# Designing a minibinder for a DUF4325 domain-containing protein

Target, a DUF4325 domain-containing protein: MKNIEISVAKDFSPAPGGRFKSQGDHSGEEFRDDILRPKLDIAIRENITLICNLDGCLGYPSSFLDESFGQLGREMKKKGIDILKYMTFISKDEPSLVENIQHYIRDN

Starting binder: MSRSRRRSEAQRRQFIRAVRRFRRALEKGGPPEEVEALMEQLYFFVEDDPDFGPLLEEFLRRL

The two are predicted to dock like this:
């Protein structure tokens, strides 16, 4: 089975917004529910990697990352699943972003 | 270093980068919608962590 790749900029939005849908367009909640969780579920089921390309966005508010990657990480941890075993990141524009996202995912 | 402290440092680095992106967009005369989106992202940082409020105010004063 071939790995899955998503691009936040191309598959969602080049302008990530706030935490919740109620705060406006392109929220972390929307990204988590509409893009990230469905793709992660496939990757886990098929035992393949979800490759998250983070390049091409204007920037990433901390609340966006926490509500998307962070909340999904906490949610799956309750099921005994470490989502970082099924995800890798591409972030040439901002290499340090990968470490930051990993902190959100691992923060209990 | 505690897990909570590492997360706070990561958030601060992200905020500083967001400030730099917004400043660069202003200096280059970027598209109005990009400038507005970048400014909006700065306010999301402050909403998530009010400790960024004074930093954002100081940055805006220097414009």
């Amino acid at each position: 089975m071939k790995n899955i790749e998503i691009s936040v900029a191309k598959d969602f939005s080049p302008a990530p917004g706030g935490r919740f849908k109620s705060q406006g367009d392109h929220s972390g909640e929307e990204f988590r529910d509409d893009i990230l969780r469905p793709k992660l579920d496939i990757a886990i089921r098929e035992n393949i990697t979800l490759i998250c390309n983070l390049d091409g966005c204007l920037g990433y508010p901390s609340s966006f990352l926490d509500e998307s990657f962070g909340q999904l990480g906490r949610e799956m941890k309750k099921k005994g699943i470490d989502i970082l075993k099924y995800m890798t990141f591409i972030s040439k524009d901002e290499p340090s972003l990968v470490e930051n996202i990993q902190h959100y995912i691992r923060d209990n | 270093m505690s897990r909570s402290r590492r997360r706070s440092e990561a958030q601060r680095r992200q905020f500083i980068r967001a400030v730099r992106r917004f400043r660069r967009a202003l200096e280059k005369g970027g598209p109005p919608e990009e400038v507005e989106a970048l400014m909006e992202q700065l306010y999301f940082f402050v909403e998530d962590d009010p400790d960024f409020g004074p930093l954002l105010e100081e940055f805006l004063r220097r414009l």

All structures and binding outcomes here are computed, and none is measured.

## The binder's first two helices

If R17->W + L38->F + D48->S is introduced into the starting binder, our initial lead, binding is predicted to weaken. This puts aromatic rings on helices 1 and 2 and removes two charges. Neither the start nor this design docks in a reliable way, so there are no contacts to explain the loss.

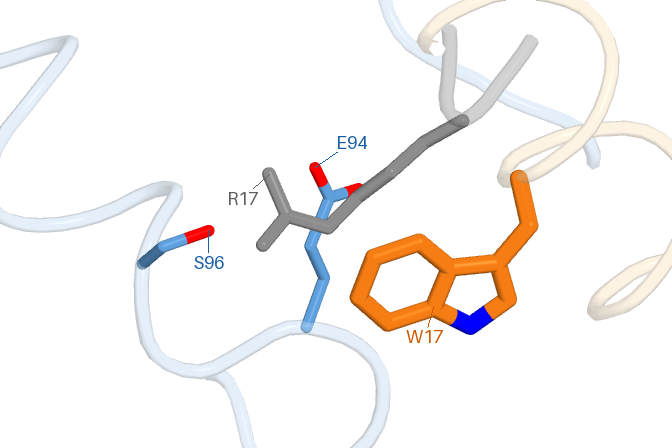
R17->W near target E94 and S96, with the old side chain gray, the new one orange and target residues blue. These views use one predicted model apiece and draw its polar contacts as dashes; the text goes by what most predictions agree on, which may be fewer bonds.

Our model estimates that Q14->K diminishes binding. A neutral amide on helix 1 becomes a positive charge, but the binder's placement remains too uncertain to say why that hurts.

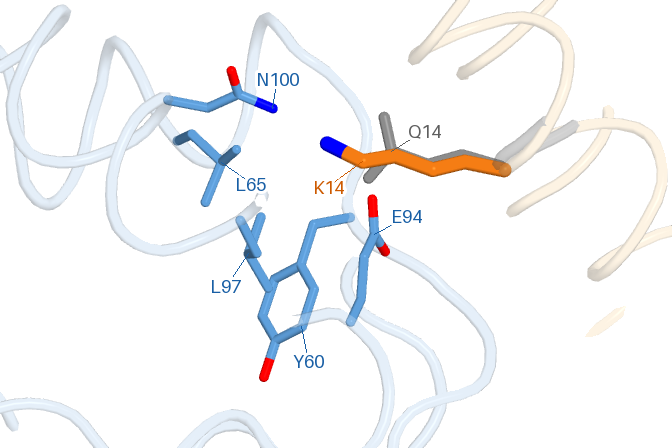
Q14->K near target Y60, L65, E94, L97 and N100, with the old binder overlaid on the new pose.

Next to the current lead, the L38->E + Q41->E + D48->N variant is predicted to bind worse. Helix 2 becomes more acidic overall and gives up a hydrophobic side chain, and still no dependable complex forms.

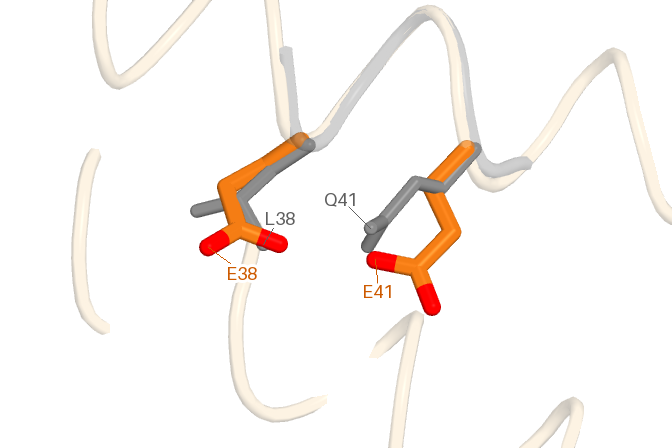
Q41->E and L38->E, with the old binder overlaid on the new pose and no target residue close enough to draw.

With R17->E on the binder, computed affinity decreases relative to the current lead. Reversing this helix 1 charge leaves the docking unresolved, so I can't tie the drop to any contact.

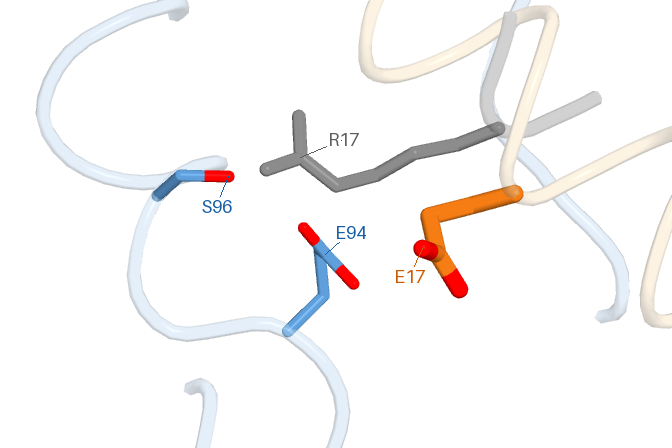
R17->E near target E94 and S96.

Variant A10->M behaves as a greatly improved binder in the prediction and becomes the current lead. The complex now has a defined arrangement, with M10 on helix 1 lying against target N100, H103 and Y104. Alanine offers only a methyl group, whereas methionine is long and flexible enough to spread over an amide and neighboring rings. That reach plausibly helps anchor the helix.

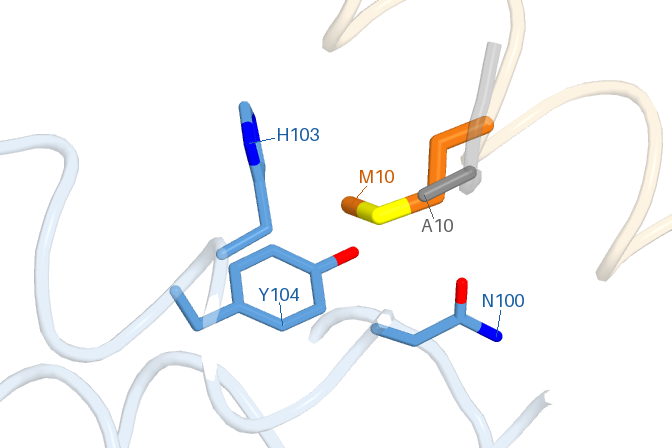
A10->M with target N100, H103 and Y104.

## Contacts along both helices

The way I see it, R7->D + A37->L + Q41->M is a large predicted loss for binding. In the lead, binder R7 forms salt bridges with target D66 and D107 and rests on H103 and Y104, while D7 only hydrogen bonds to Y104. On helix 2, L37 sits more firmly against target A15 than alanine does, but M41 gives up glutamine's hydrogen bonds to the backbone of target P16 and G59. The binder also shifts, and the blame can't be divided from this design alone.

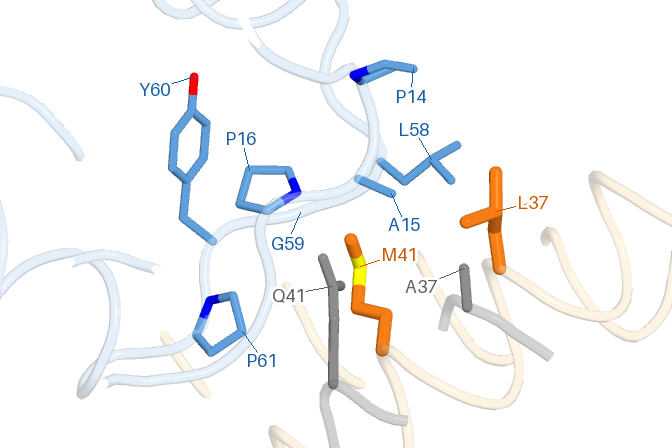
Q41->M and A37->L with target A15, P16, L58, G59 and P61.

If R17->H + E47->K + D48->S is introduced, binding is expected to weaken sharply. The lead has salt bridges from binder R17 to target E94 and from binder D48 to target R19, plus a hydrogen bond from binder E47 to target Q23. All three side chains lose or reverse their charge, and the binder no longer finds a reliable position. Any of them could be responsible.

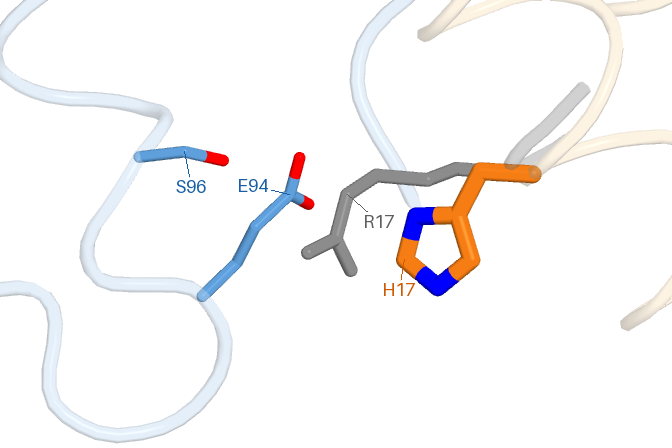
R17->H near target E94 and S96, with the variant overlaid on the earlier pose.

Our model estimates that M10->P + E34->W + L38->V diminishes binding. The binder shifts, and P10 meets target E94, S96, L97 and N100, leaving H103 and Y104 behind. Binder R7 loses its salt bridge to target D66, while W34 and V38 still touch target L58. Proline lacks the backbone NH that a helix needs, which may contribute.

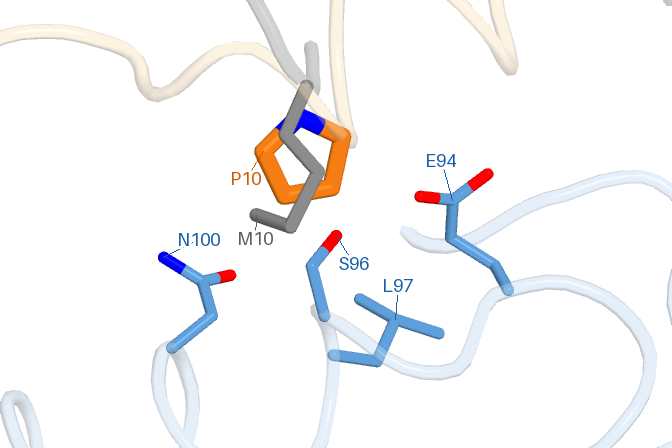
M10->P with target E94, S96, L97 and N100, with the old binder overlaid on the new pose.

Next to the current lead, the R3->K + R7->Y + M10->I variant is predicted to bind much worse. Binder K3 touches target D107 without arginine's salt bridge, Y7 keeps only the contact with target Y104, and I10 reaches only target H103. The start of helix 1 thus loses charge pairing and packing together, and the two effects can't be separated.

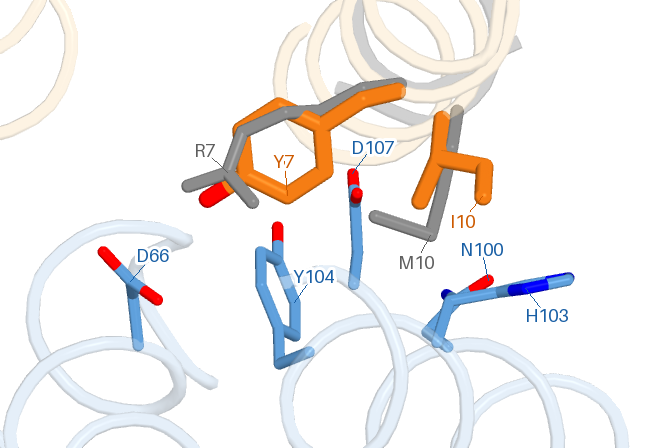
R7->Y and M10->I with target D66, N100, H103, Y104 and D107.

## The target's L58 to S63 stretch and its neighbors

With L38->I on the binder, computed affinity falls far below that of the current lead. Both isomers touch target L58, yet the binder moves: its M10 leaves target H103 and Y104 and picks up L97, and its R7 lets go of target D66. Isoleucine branches closer to the backbone, so I suspect that shape matters here as well as hydrophobicity.

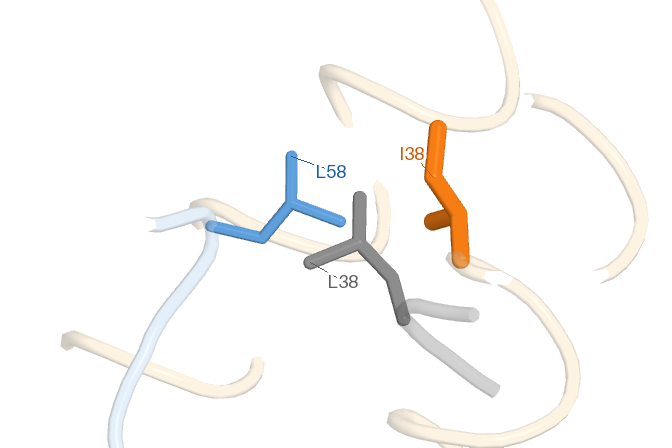
L38->I with target L58.

Variant F44->S behaves as a severely compromised binder in the model. The F44 ring on helix 2 lies over target G17, G18 and P61, and with serine no convincing complex remains. Glycines leave the backbone exposed, and together with proline they offer a surface that suits a flat aromatic ring. Serine is probably too small to cover it.

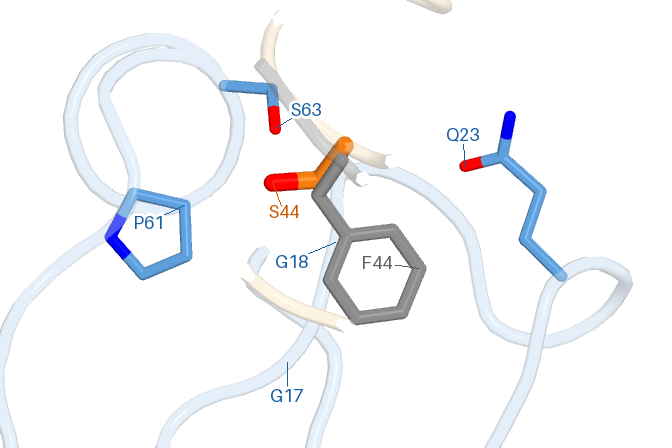
F44->S with target G17, G18, Q23, P61 and S63.

The way I see it, R7->K + L38->I + E47->M is a major loss for modelled binding. Binder K7 keeps its charge but, in a shifted complex, only rests on target Y104. M47 grazes target Q23 where glutamate makes a hydrogen bond. I38 still contacts target L58, but since that replacement is costly alone, this design says little about the other two.

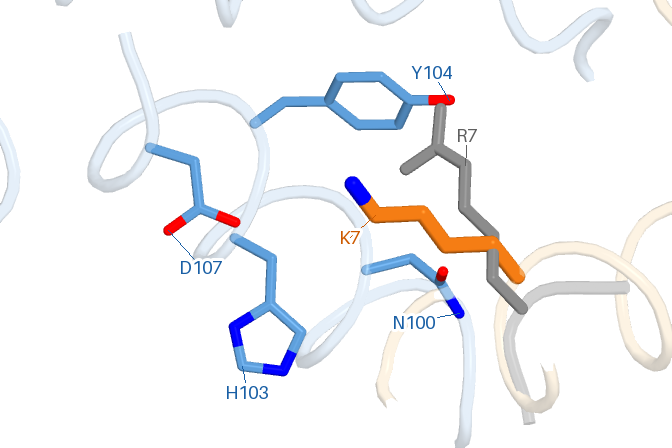
R7->K with target N100, H103, Y104 and D107, with the old binder overlaid on the new pose.

If M10->N + R21->E + F45->S is introduced, predicted binding weakens drastically and the docking becomes uncertain. Beyond losing methionine's packing, the design removes binder R21, which pairs with target E94 and hydrogen bonds to the L58 backbone. It also strips the F45 ring from target P61 and S62. Glutamate could repel target E94, though no single cause is isolated.

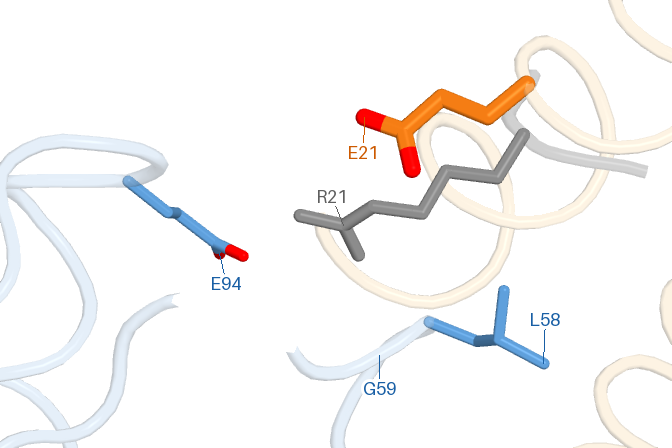
R21->E near target L58, G59 and E94, with the variant overlaid on the earlier pose.

Our model estimates that Q41->M greatly diminishes binding. Binder M41 packs against target L58, G59 and P61, but it cannot reproduce glutamine's hydrogen bonds to the backbone of P16 and G59. The two side chains are similar in size, so the likely lesson is that these target loops need a polar partner for their backbone groups.

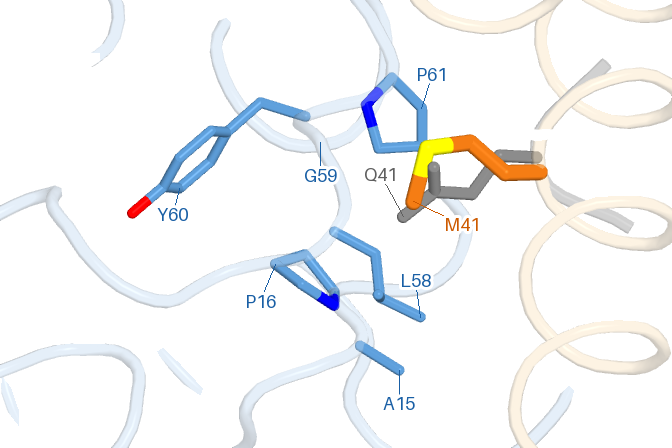
Q41->M with target A15, P16, L58, G59, Y60 and P61.

## Helix 1 and the target surface around N100

Next to the current lead, the R7->D + Q14->I + A18->N variant is predicted to bind better, and it takes over as lead with M10 retained. Binder D7 trades arginine's salt bridges for a hydrogen bond to target N100. I14 gives up glutamine's contacts with target S62, N100 and Y104 and only brushes L58, G59 and E94. N18 hydrogen bonds to the target's L58 backbone, where alanine has no stable contact.

The binder also repositions, so that its R3 hydrogen bonds to target H103 and its R6 pairs with target E99. R7->D appears in an earlier losing combination too, so the credit belongs to this set of replacements as a whole.

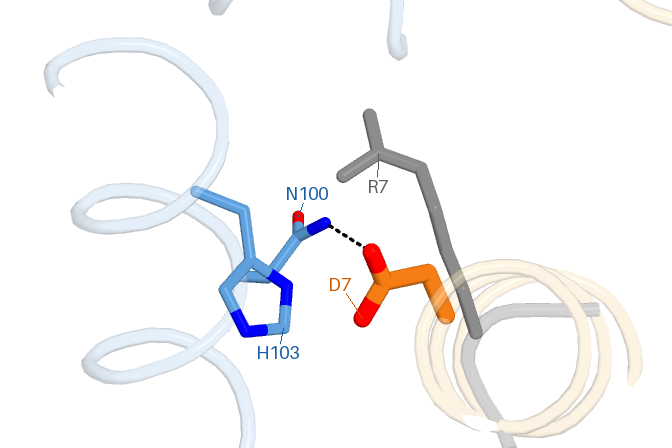
R7->D with target N100 and H103, with the old binder overlaid on the new pose.

## The target's loops and the area around S62

With L26->V + Q41->M + D51->E on the binder, predicted affinity drops steeply relative to the current lead. Binder positions 26 and 51, on helices 1 and 3, make no lasting target contact before or after. M41 touches only target L58 and again lacks the backbone hydrogen bonds. That makes it the main suspect, although the other replacements could affect the fold.

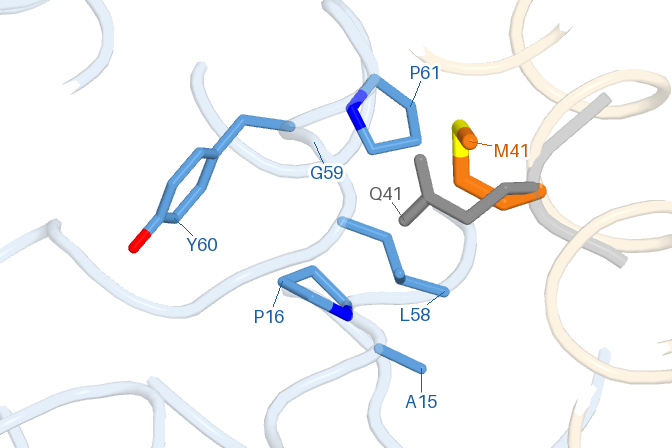
Q41->M with target A15, P16, L58, G59, Y60 and P61.

Variant Q11->N + A37->L + Q41->M behaves as a much poorer binder in the calculation. In the lead, binder Q11 hydrogen bonds to target S62 and the Y60 backbone, while the shorter N11 holds only S62. L37 leans on target A15, but M41 has no stable contact at all. The added packing apparently does not make up for the missing hydrogen bonds.

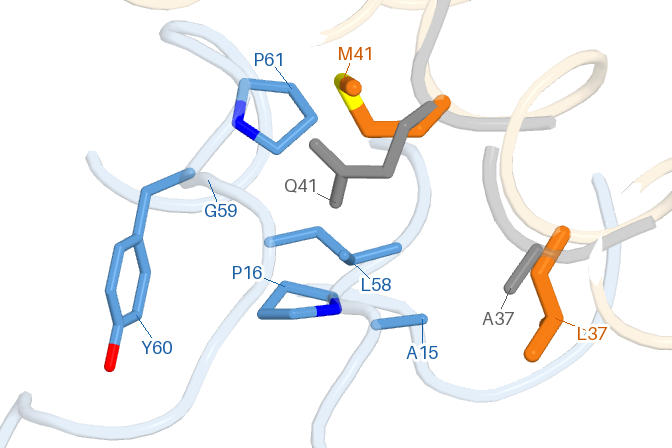
Q41->M and A37->L with target A15, P16, L58, G59, Y60 and P61.

The way I see it, Q11->F + L38->V + E47->A is a heavy loss for predicted binding. Binder F11 lies against target S62, L65 and N100 but cannot make glutamine's hydrogen bonds. A47 loses the link to target Q23, and V38 stays on target L58 with the same early branching as isoleucine. Each is a plausible contributor.

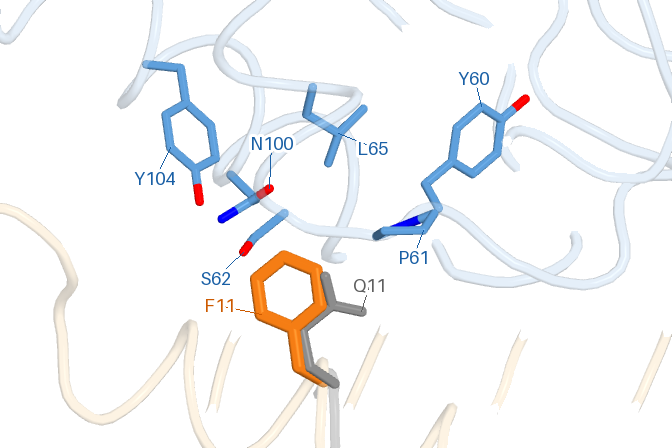
Q11->F with target Y60, P61, S62, L65, N100 and Y104.

If F44->S is introduced into the current lead, binding is predicted to weaken greatly. This time the complex holds together, but binder S44 touches only target P61, leaving G17 and G18 uncovered, and neighboring binder F45 loses target G59. Seeing this drop in two different leads strengthens the case for a large ring here.

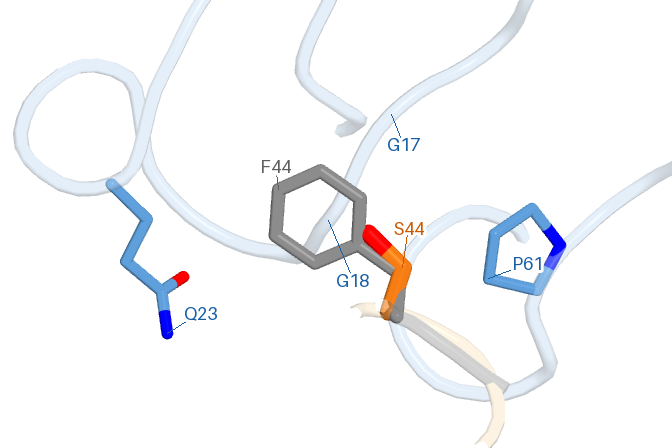
F44->S with target G17, G18, Q23 and P61.

## What this target wants from a binder

The best design carries R7->D + A10->M + Q14->I + A18->N. It is predicted to bind far better than the start, with a confidently modelled interface.

Final binder: MSRSRRDSEMQRRIFIRNVRRFRRALEKGGPPEEVEALMEQLYFFVEDDPDFGPLLEEFLRRL

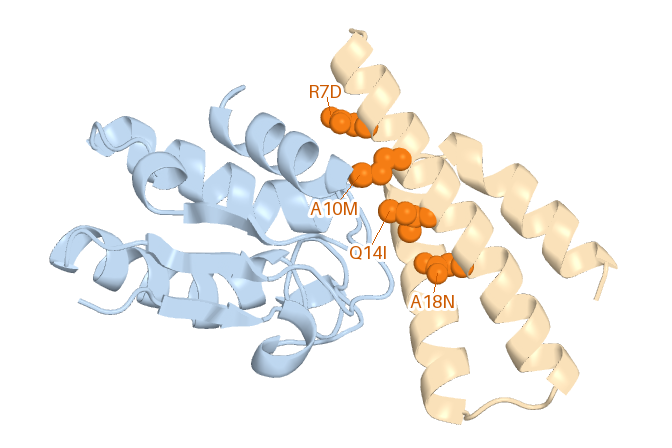
The final complex, with the target pale blue, the binder pale orange and side chains that differ from the start as orange spheres.

On helix 1, the predictions favor a long, flexible hydrophobic residue at position 10, where methionine finally sits on target E94, S96, L97 and N100. Polar binder residues surround it: R3 meets target H103, R6 and R13 pair with target E99 and E94, and D7 bonds to target N100. Binder Q11 reaches target Y60 and S62, and binder R17 and N18 engage the target's L58 backbone. These polar roles rest mostly on modelled contacts and combined replacements.

On helix 2, the predictions favor leucine at 38 against target L58, glutamine at 41 for the backbone of target P16 and G59, and phenylalanine at 44 over target G17, G18 and P61. Single replacements support all three. With less direct evidence, they also favor binder F45 on target G59 to P61, and binder E47 and D48 bonding to target Q23 and to S62 and S63, respectively.

The predictions argue against early-branching side chains at binder position 38, shrinking the ring at 44, and trading the backbone hydrogen bonds at 41 for hydrophobic contact.